The surface that the nanobody covered on SsrA-binding protein combined an exposed stretch of backbone, a patch of valines and leucines, and a border of lysine and arginine side chains. All structures and effects on binding described here were computed rather than measured, each verdict reflecting how a predicted interface was rated.

Target sequence: MASNRRVVVENRKARHDYEILETYEAGIVLKGSEVKSIREGRVSLVDSYATVENGEVILHNLHIAPYESASHFGHDPKRPRKLLLNKYEIKRLIGKVKEKGLTLIPLKIYFKKHLVKVELALVRGKRKYEKREAIKRRMIEEEIQRALKREKR

Starting nanobody: QLQLVETGGGLVKPGGSLRLSCVVSGFTLGDGLTAWVRQAPGKELEWVSTIISGYGDTYYEDSVRGRFTISTDNAKNTLYLQMSSLKPEDTAVYYCARGEGYYIDYIDALGPWGQGTQVTVSS

Modelled complex:
């Protein structure tokens, strides 16, 4: 039966770049300004990933735009955020992320009724992702070298 | 019936300390998010601190970080706020509340609420 779910954002490239092995529904610890921005769809999963750190699952590089009415700027757009899974799921993920080539990627962010949820995937990394990172690093280094040449003038 | 009862408020000099208590009935603190919120005279509600008991996570508003400590005693089903280095700006009615979801400083997602306890910081 379809649940009371409203998808906010999907990581469409994840299925292209990775083989999806398992999926989990996770809660996410958020600031109020972040919830407001997510309701407006001002969130991005580009280059996001999760790690298991000290028995906790941490989502990195999730971009949630600042909420305009929060002039005090209540959140860093890319701050790490804790994902909430049950103990069995966390223990399973601890074991799985030690296996070579496995990583955690968020697939989508959605509302289940009024609660923000993240679909977290255990995936097998493809060489395409590693190749992209190597290309990106090379391009960044070339840009740095060009900048250094200009400064010597 | 869900109830939250705050106690421990009072009059204290600047630099002093107080410990607020919130005794909870009708639900278990270990299963969720609870928070302290305050309202100074003539001001809007201001989030103070949040604890997610099952995970042990604590969060603080910037002006109280390092001075206030939120904690729980699950055996007594009691939420605490230990306040130290109190300033006149901390004068307010302090409320405890339960939250739905895991939203740290989102007052609109809090409830039910207690009746509050007055903290007055003055020389």
């Amino acid at each position: 039966m379809a649940s009371n779910r409203r998808v906010v954002v999907e990581n469409r490239k994840a299925r292209h770049d990775y083989e999806i092995l398992e999926t989990y529904e996770a809660g996410i610890v958020l600031k109020g300004s972040e919830v407001k921005s997510i309701r407006e769809g001002r969130v991005s999963l580009v280059d996001s990933y999760a790690t298991v750190e000290n028995g906790e699952v941490i989502l990195h590089n999730l971009h949630i735009a600042p909420y305009e009415s929060a002039s005090h700027f209540g959140h860093d757009p890319k701050r790490p955020r804790k994902l909430l899974l049950n103990k069995y799921e966390i223990k399973r993920l601890i074991g799985k992320v030690k296996e070579k080539g496995l990583t955690l990627i968020p697939l989508k962010i959605y509302f289940k009724k009024h609660l923000v949820k993240v679909e977290l995937a255990l995936v097998r990394g493809k060489r395409k992702y590693e190749k992209r990172e190597a290309i990106k690093r090379r391009m960044i280094e070339e840009e740095i070298q060009r900048a250094l040449k200009r400064e010597k003038r | 019936q869900l109830q939250l009862v705050e106690t421990g408020g009072g009059l204290v000099k600047p630099g002093g300390s107080l410990r607020l208590s919130c005794v909870v009935s009708g639900f278990t603190l270990g299963d969720g998010l609870t928070a302290w919120v305050r309202q100074a005279p003539g001001k809007e509600l201001e989030w103070v601190s949040t604890i997610i008991s099952g995970y042990g996570d604590t969060y603080y508003e910037d002006s109280v970080r390092g001075r206030f400590t939120i904690s729980t005693d699950n055996a007594k089903n009691t939420l605490y706020l230990q306040m130290s280095s109190l300033k006149p700006e901390d004068t307010a009615v302090y409320y405890c509340a339960r939250g739905e979801g895991y939203y740290i400083d989102y007052i609109d997602a809090l409830g039910p609420w207690g009746q509050g306890t007055q903290v007055t910081v003055s020389s």

Residues are numbered sequentially along each chain, not by an antibody scheme. In the starting model, the binder's CDR3 loop paired with the backbone of target Leu30 through Tyr102 and Ile104, while its Tyr103 and Tyr106 lay against target Val35. From CDR2, Ile52 and Tyr59 touched target Val29, and Tyr55 and Asp57 reached target Lys82. Each step altered the best binder so far, called the reference.

In the first step, Asp105Phe greatly weakened predicted binding. The aspartate had rested against target Lys31 and hydrogen-bonded to the backbone of target Gly32. A phenyl ring is bulkier and cannot supply such a bond, which may explain why the variant could not be placed reliably on the target.

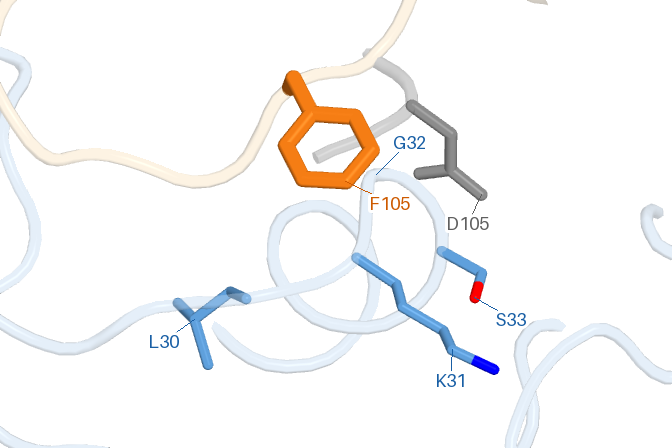
Asp105Phe is laid onto the earlier pose near target Lys31 and Gly32, with the old side chain gray, the new one orange and target residues blue. Only one of the repeated predictions is pictured each time, with dashes for its possible hydrogen bonds; only those that persist from model to model count as bonds in the text.

Compared with the reference, the Asp108Glu variant ranked higher for predicted binding. This CDR3 aspartate had made no lasting contact, whereas the glutamate formed a salt bridge with target Lys36. One extra methylene group apparently brought the same charge within reach. The change was carried forward.

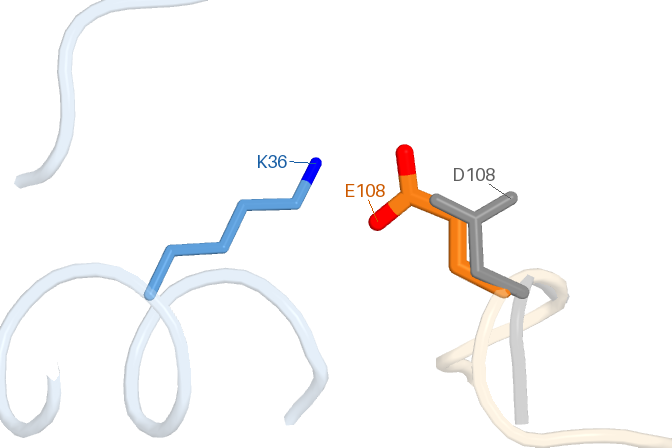
Asp108Glu is shown with target Lys36.

Tyr106Asp gave what was predicted to be a far poorer binder. The tyrosine had covered Gly32, Val35 and Lys36 on a target helix and hydrogen-bonded to its Arg39. The variant had no dependable pose, suggesting that a negative charge, even beside basic residues, could not replace the broad ring.

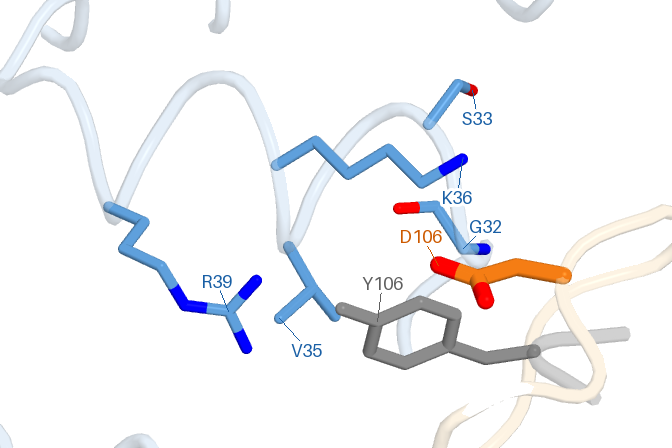
Tyr106Asp is laid onto the earlier pose near target Val35, Lys36 and Arg39.

For Tyr103Ile, the computed verdict was a large loss. The tyrosine had nestled against target Leu30, Val35 and Val116 while hydrogen-bonding to the backbone of target His114 and Val116. Isoleucine is hydrophobic but lacks both the reach and the hydroxyl, and no convincing complex emerged.

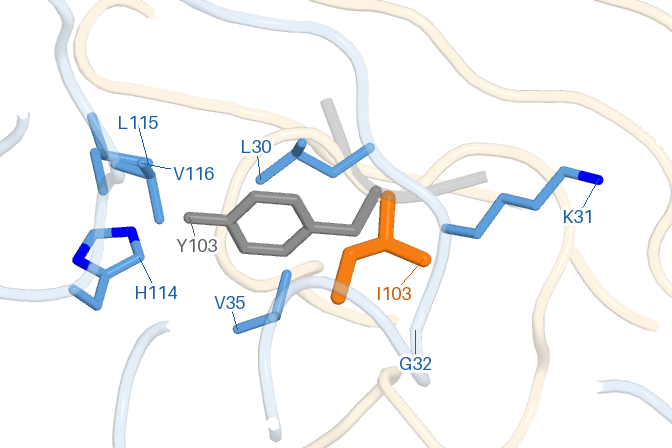
Tyr103Ile is shown among target Leu30, Val35, His114 and Val116.

With Ile52Tyr/Tyr55Trp/Gly101Glu, the complex was expected to be much less stable. In the reference, Ile52 touched target Val29, Tyr55 met target Leu84 and hydrogen-bonded to the backbone of target Leu85, and Gly101 grazed target Leu115. All three replacements added bulk, so crowding was plausible, but the pose was too uncertain to show it.

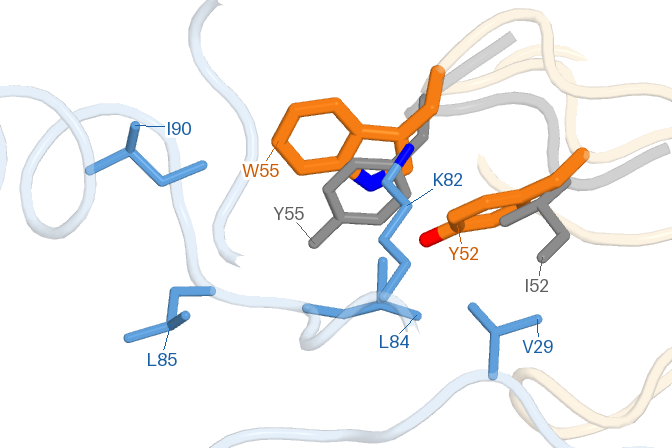
Tyr55Trp and Ile52Tyr are shown near target Val29, Leu84 and Leu85.

Asp57Trp/Tyr103Trp/Ile104Met sharply weakened modelled binding. It removed the salt bridge from binder Asp57 to target Lys82, the hydroxyl of binder Tyr103, and the branched side chain that binder Ile104 laid against target Val29 and Leu30. The variant found no clear placement, and no single change could be blamed.

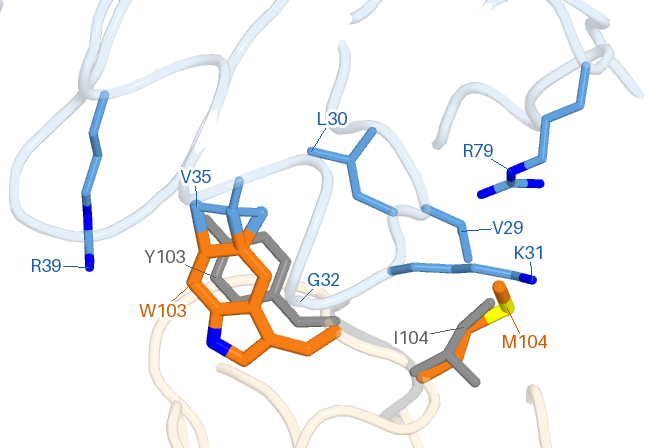
Tyr103Trp and Ile104Met are shown near target Val29, Leu30 and Val35.

Against the reference, Gly101Asp/Tyr103Arg/Tyr106Phe ranked far lower for predicted binding. It put a charge where glycine had skimmed target Leu115, put another where tyrosine had met hydrophobic target residues, and removed the hydroxyl near target Arg39. Any of these could have contributed, and the new contacts could not be trusted.

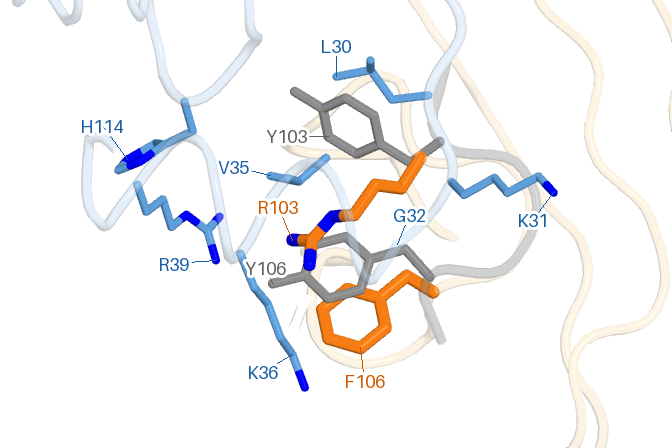
Tyr103Arg and Tyr106Phe are shown near target Val35, Arg39 and His114.

Leu29Phe, in CDR1, was predicted to make a poorer binder. Neither side chain held a contact with the target, yet binder Tyr102 lost its packing against target Val29, and binder Asp57 eased away from target Glu56 and Lys82. The larger residue may have acted indirectly, by nudging neighbouring loops.

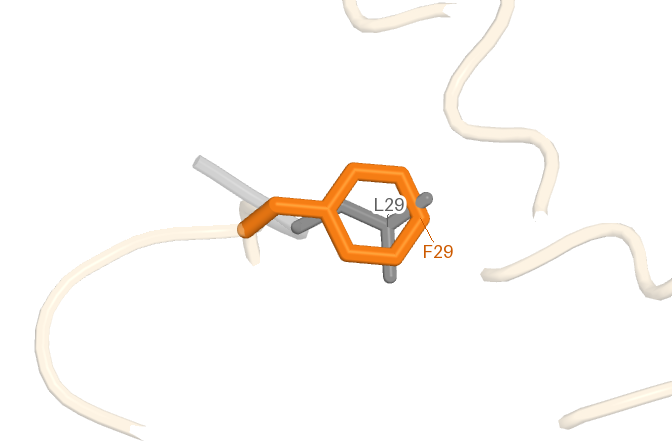
Leu29Phe is shown with the old binder laid onto the new pose and no target residue close enough to draw.

Tyr106Lys was assessed as a large predicted loss. It exchanged the ring lying on the target helix for a flexible, positive chain, and the binding arrangement became uncertain. Lost packing was a likely cause, perhaps compounded by repulsion from target Lys36 and Arg39.

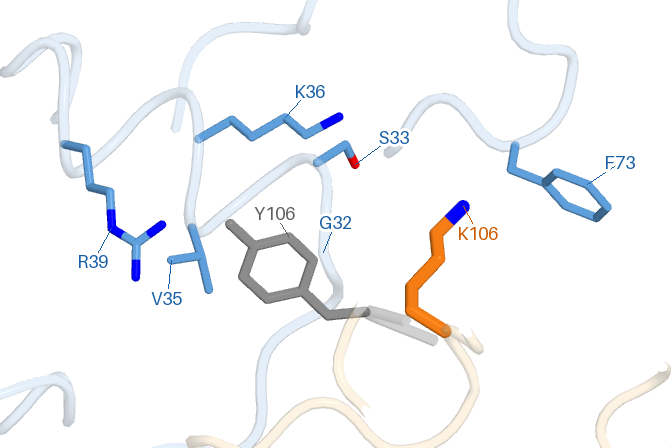
Tyr106Lys is shown near target Val35, Lys36 and Arg39.

Once the binder acquired Ser53Ala/Asp57Ser/Glu100Arg, the modelled complex was less stable. Binder residue 53 remained out of contact, Ser57 offered target Lys82 a hydrogen bond in place of a salt bridge and packing, and Arg100, like the glutamate, only brushed the target. A more positive binder may have suited this basic surface less well, although the changes were not separated here.

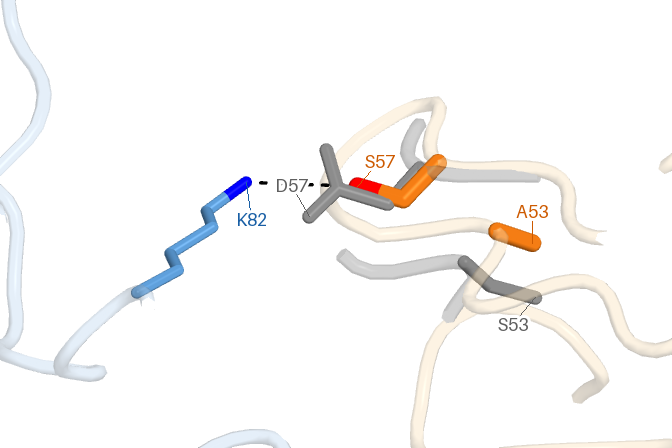
Asp57Ser and Ser53Ala are shown with target Lys82.

Tyr102Ile severely weakened predicted binding. The tyrosine had lain against target Val29 and Leu84 while its backbone bonded to that of target Leu30. Isoleucine could in principle make the same backbone bond, so the lack of a reliable pose suggested that the ring helped to seat this segment.

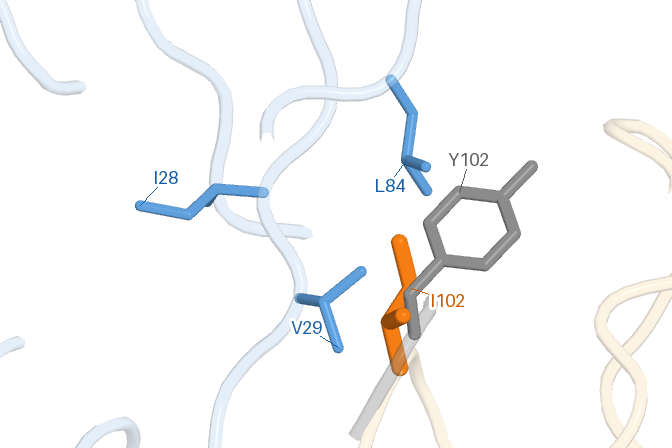
Tyr102Ile is shown beside target Ile28, Val29 and Leu84.

Set beside the reference, Tyr106Trp ranked lower for computed binding. Tryptophan still covered target Gly32, Val35 and Lys36, but it touched target Arg39 without the hydrogen bond, and binder Ile104 lost its packing against target Leu30. An aromatic replacement cost less than the charged ones, though the larger ring seemed to disturb the neighbouring fit.

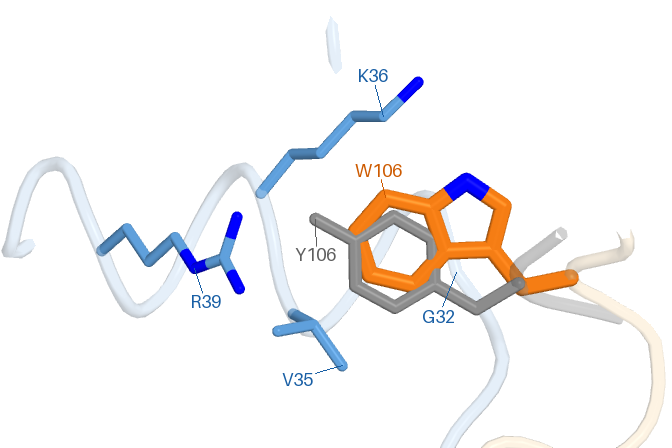
Tyr106Trp is shown with target Gly32, Val35, Lys36 and Arg39.

Tyr103Gly yielded a poorer binder in the prediction. Glycine only skimmed the target, and the nanobody shifted. Binder Gly101 gained a backbone hydrogen bond with target His114, and CDR2 gained packing against target Leu84 and Leu85, while binder Asp57 and Tyr102 each lost some. This rearrangement may explain why removing the side chain cost less than substituting isoleucine.

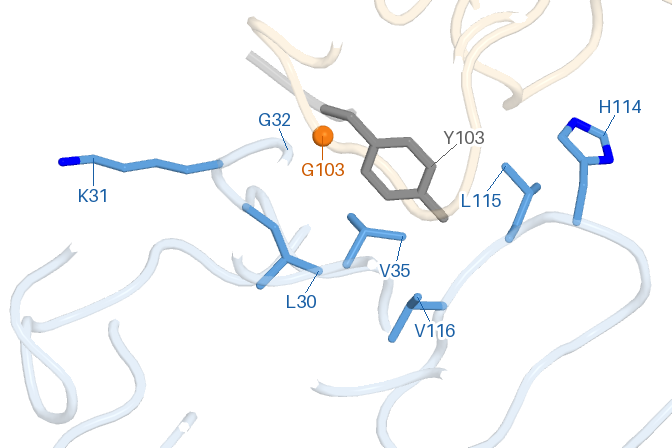
Tyr103Gly is shown near target Leu30, Val35 and His114.

The computed verdict on Gly101Val/Tyr103Met/Tyr106Lys was a heavy loss. Both tyrosines that had met target Val35 disappeared, along with their hydrogen bonds, and valine added bulk near target Leu115. No credible pose remained. Tyr106Lys had been very damaging alone, so little could be inferred about its companions.

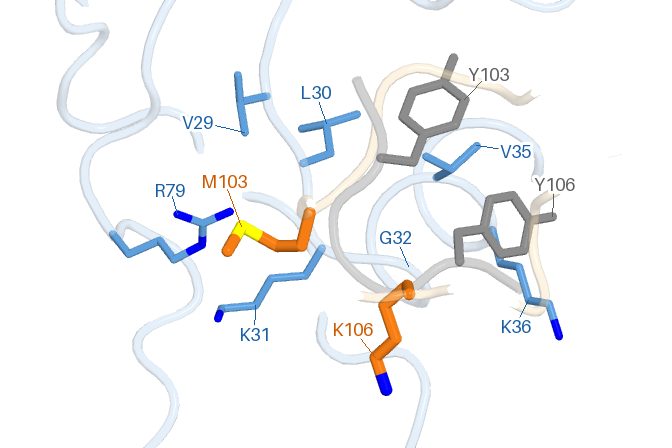
Tyr103Met and Tyr106Lys are shown near target Leu30, Val35 and Lys36.

With Ser53Ala alone, the complex was expected to be about as stable as before. Neither residue engaged the target, although binder Tyr55 gained contact with target Leu85 and binder Glu100 with target His114. The change was not kept, but it pointed to Asp57Ser, Glu100Arg or both as the source of that earlier combination's loss.

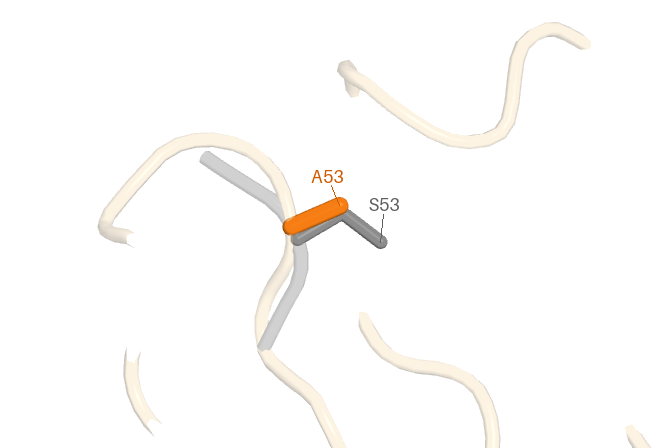
Ser53Ala is shown with no target residue close enough to draw.

Leu33Ala/Ile52Leu/Ser53Asp greatly strengthened predicted binding. Binder residues 33 and 53 made no persistent contact before or after, and Leu52 merely grazed target Val29 and Leu84, where isoleucine had packed against the former. Elsewhere, binder Asp31 in CDR1 now rested on target Leu115 and formed a salt bridge with target Lys117, while binder Tyr102 and Tyr103 lost packing against target Val29 and Val116, respectively. The changes may have reshaped the loops to bring CDR1 onto the target, but none could be credited alone. All three were carried forward.

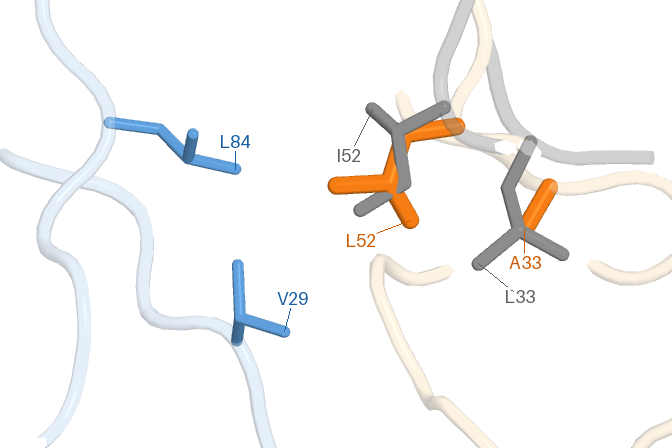
Ile52Leu and Leu33Ala are shown with target Val29 and Leu84.

Compared with this new reference, Tyr106Asp ranked far lower for predicted binding. The tyrosine had covered target Gly32, Val35 and Lys36, whereas aspartate reached only Gly32. Added contacts from binder Tyr55 to target Leu85 and binder Tyr102 to target Gly27 did not compensate. Because this reference already lacked the hydrogen bond to target Arg39, the result pointed to the importance of the ring's packing.

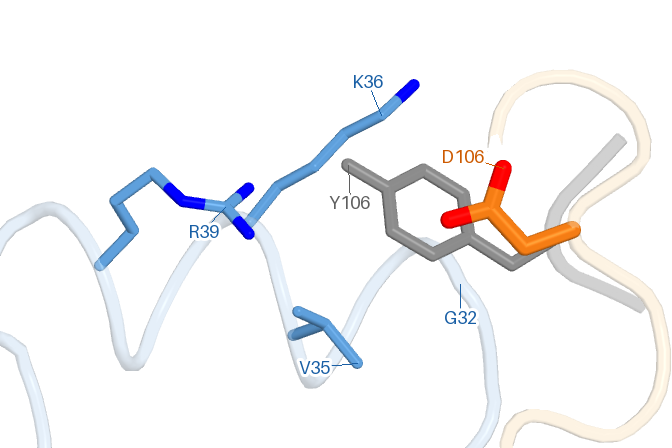
Tyr106Asp is shown with target Gly32, Val35, Lys36 and Arg39.

The best design overall carried Leu33Ala/Ile52Leu/Ser53Asp/Asp108Glu. It ranked far above the start for predicted binding, although its interface was modelled with only moderate confidence.

Final nanobody: QLQLVETGGGLVKPGGSLRLSCVVSGFTLGDGATAWVRQAPGKELEWVSTILDGYGDTYYEDSVRGRFTISTDNAKNTLYLQMSSLKPEDTAVYYCARGEGYYIDYIEALGPWGQGTQVTVSS

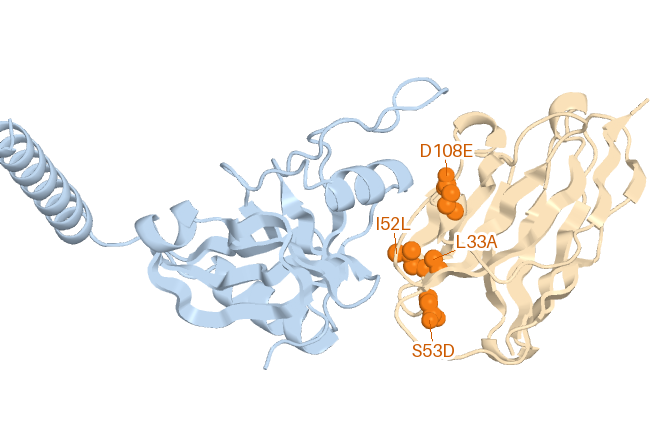
The final complex is shown with the target pale blue, the binder pale orange and side chains that differ from the start as orange spheres.

For this target, the predictions favored a CDR3 that paired with the backbone of target Leu30 through binder residues 102 and 104 and presented tyrosines around it. Binder Tyr102 lay on target Leu84, Tyr103 joined hydrophobic packing to hydrogen bonds with the target backbone, and Tyr106 covered the target helix. Aspartate was strongly preferred to phenylalanine at binder position 105, beside target Gly32.

Around this core, the predictions favored acidic side chains able to reach the target's lysines: binder Asp31 to Lys117, Asp57 to Lys82 and Glu108 to Lys36, with only the last supported by an isolated change. They disfavored every replacement tried for the three central tyrosines, including a larger ring or either charge at binder position 106. Negative charge appeared useful where it added a salt bridge at the rim and left those rings in place.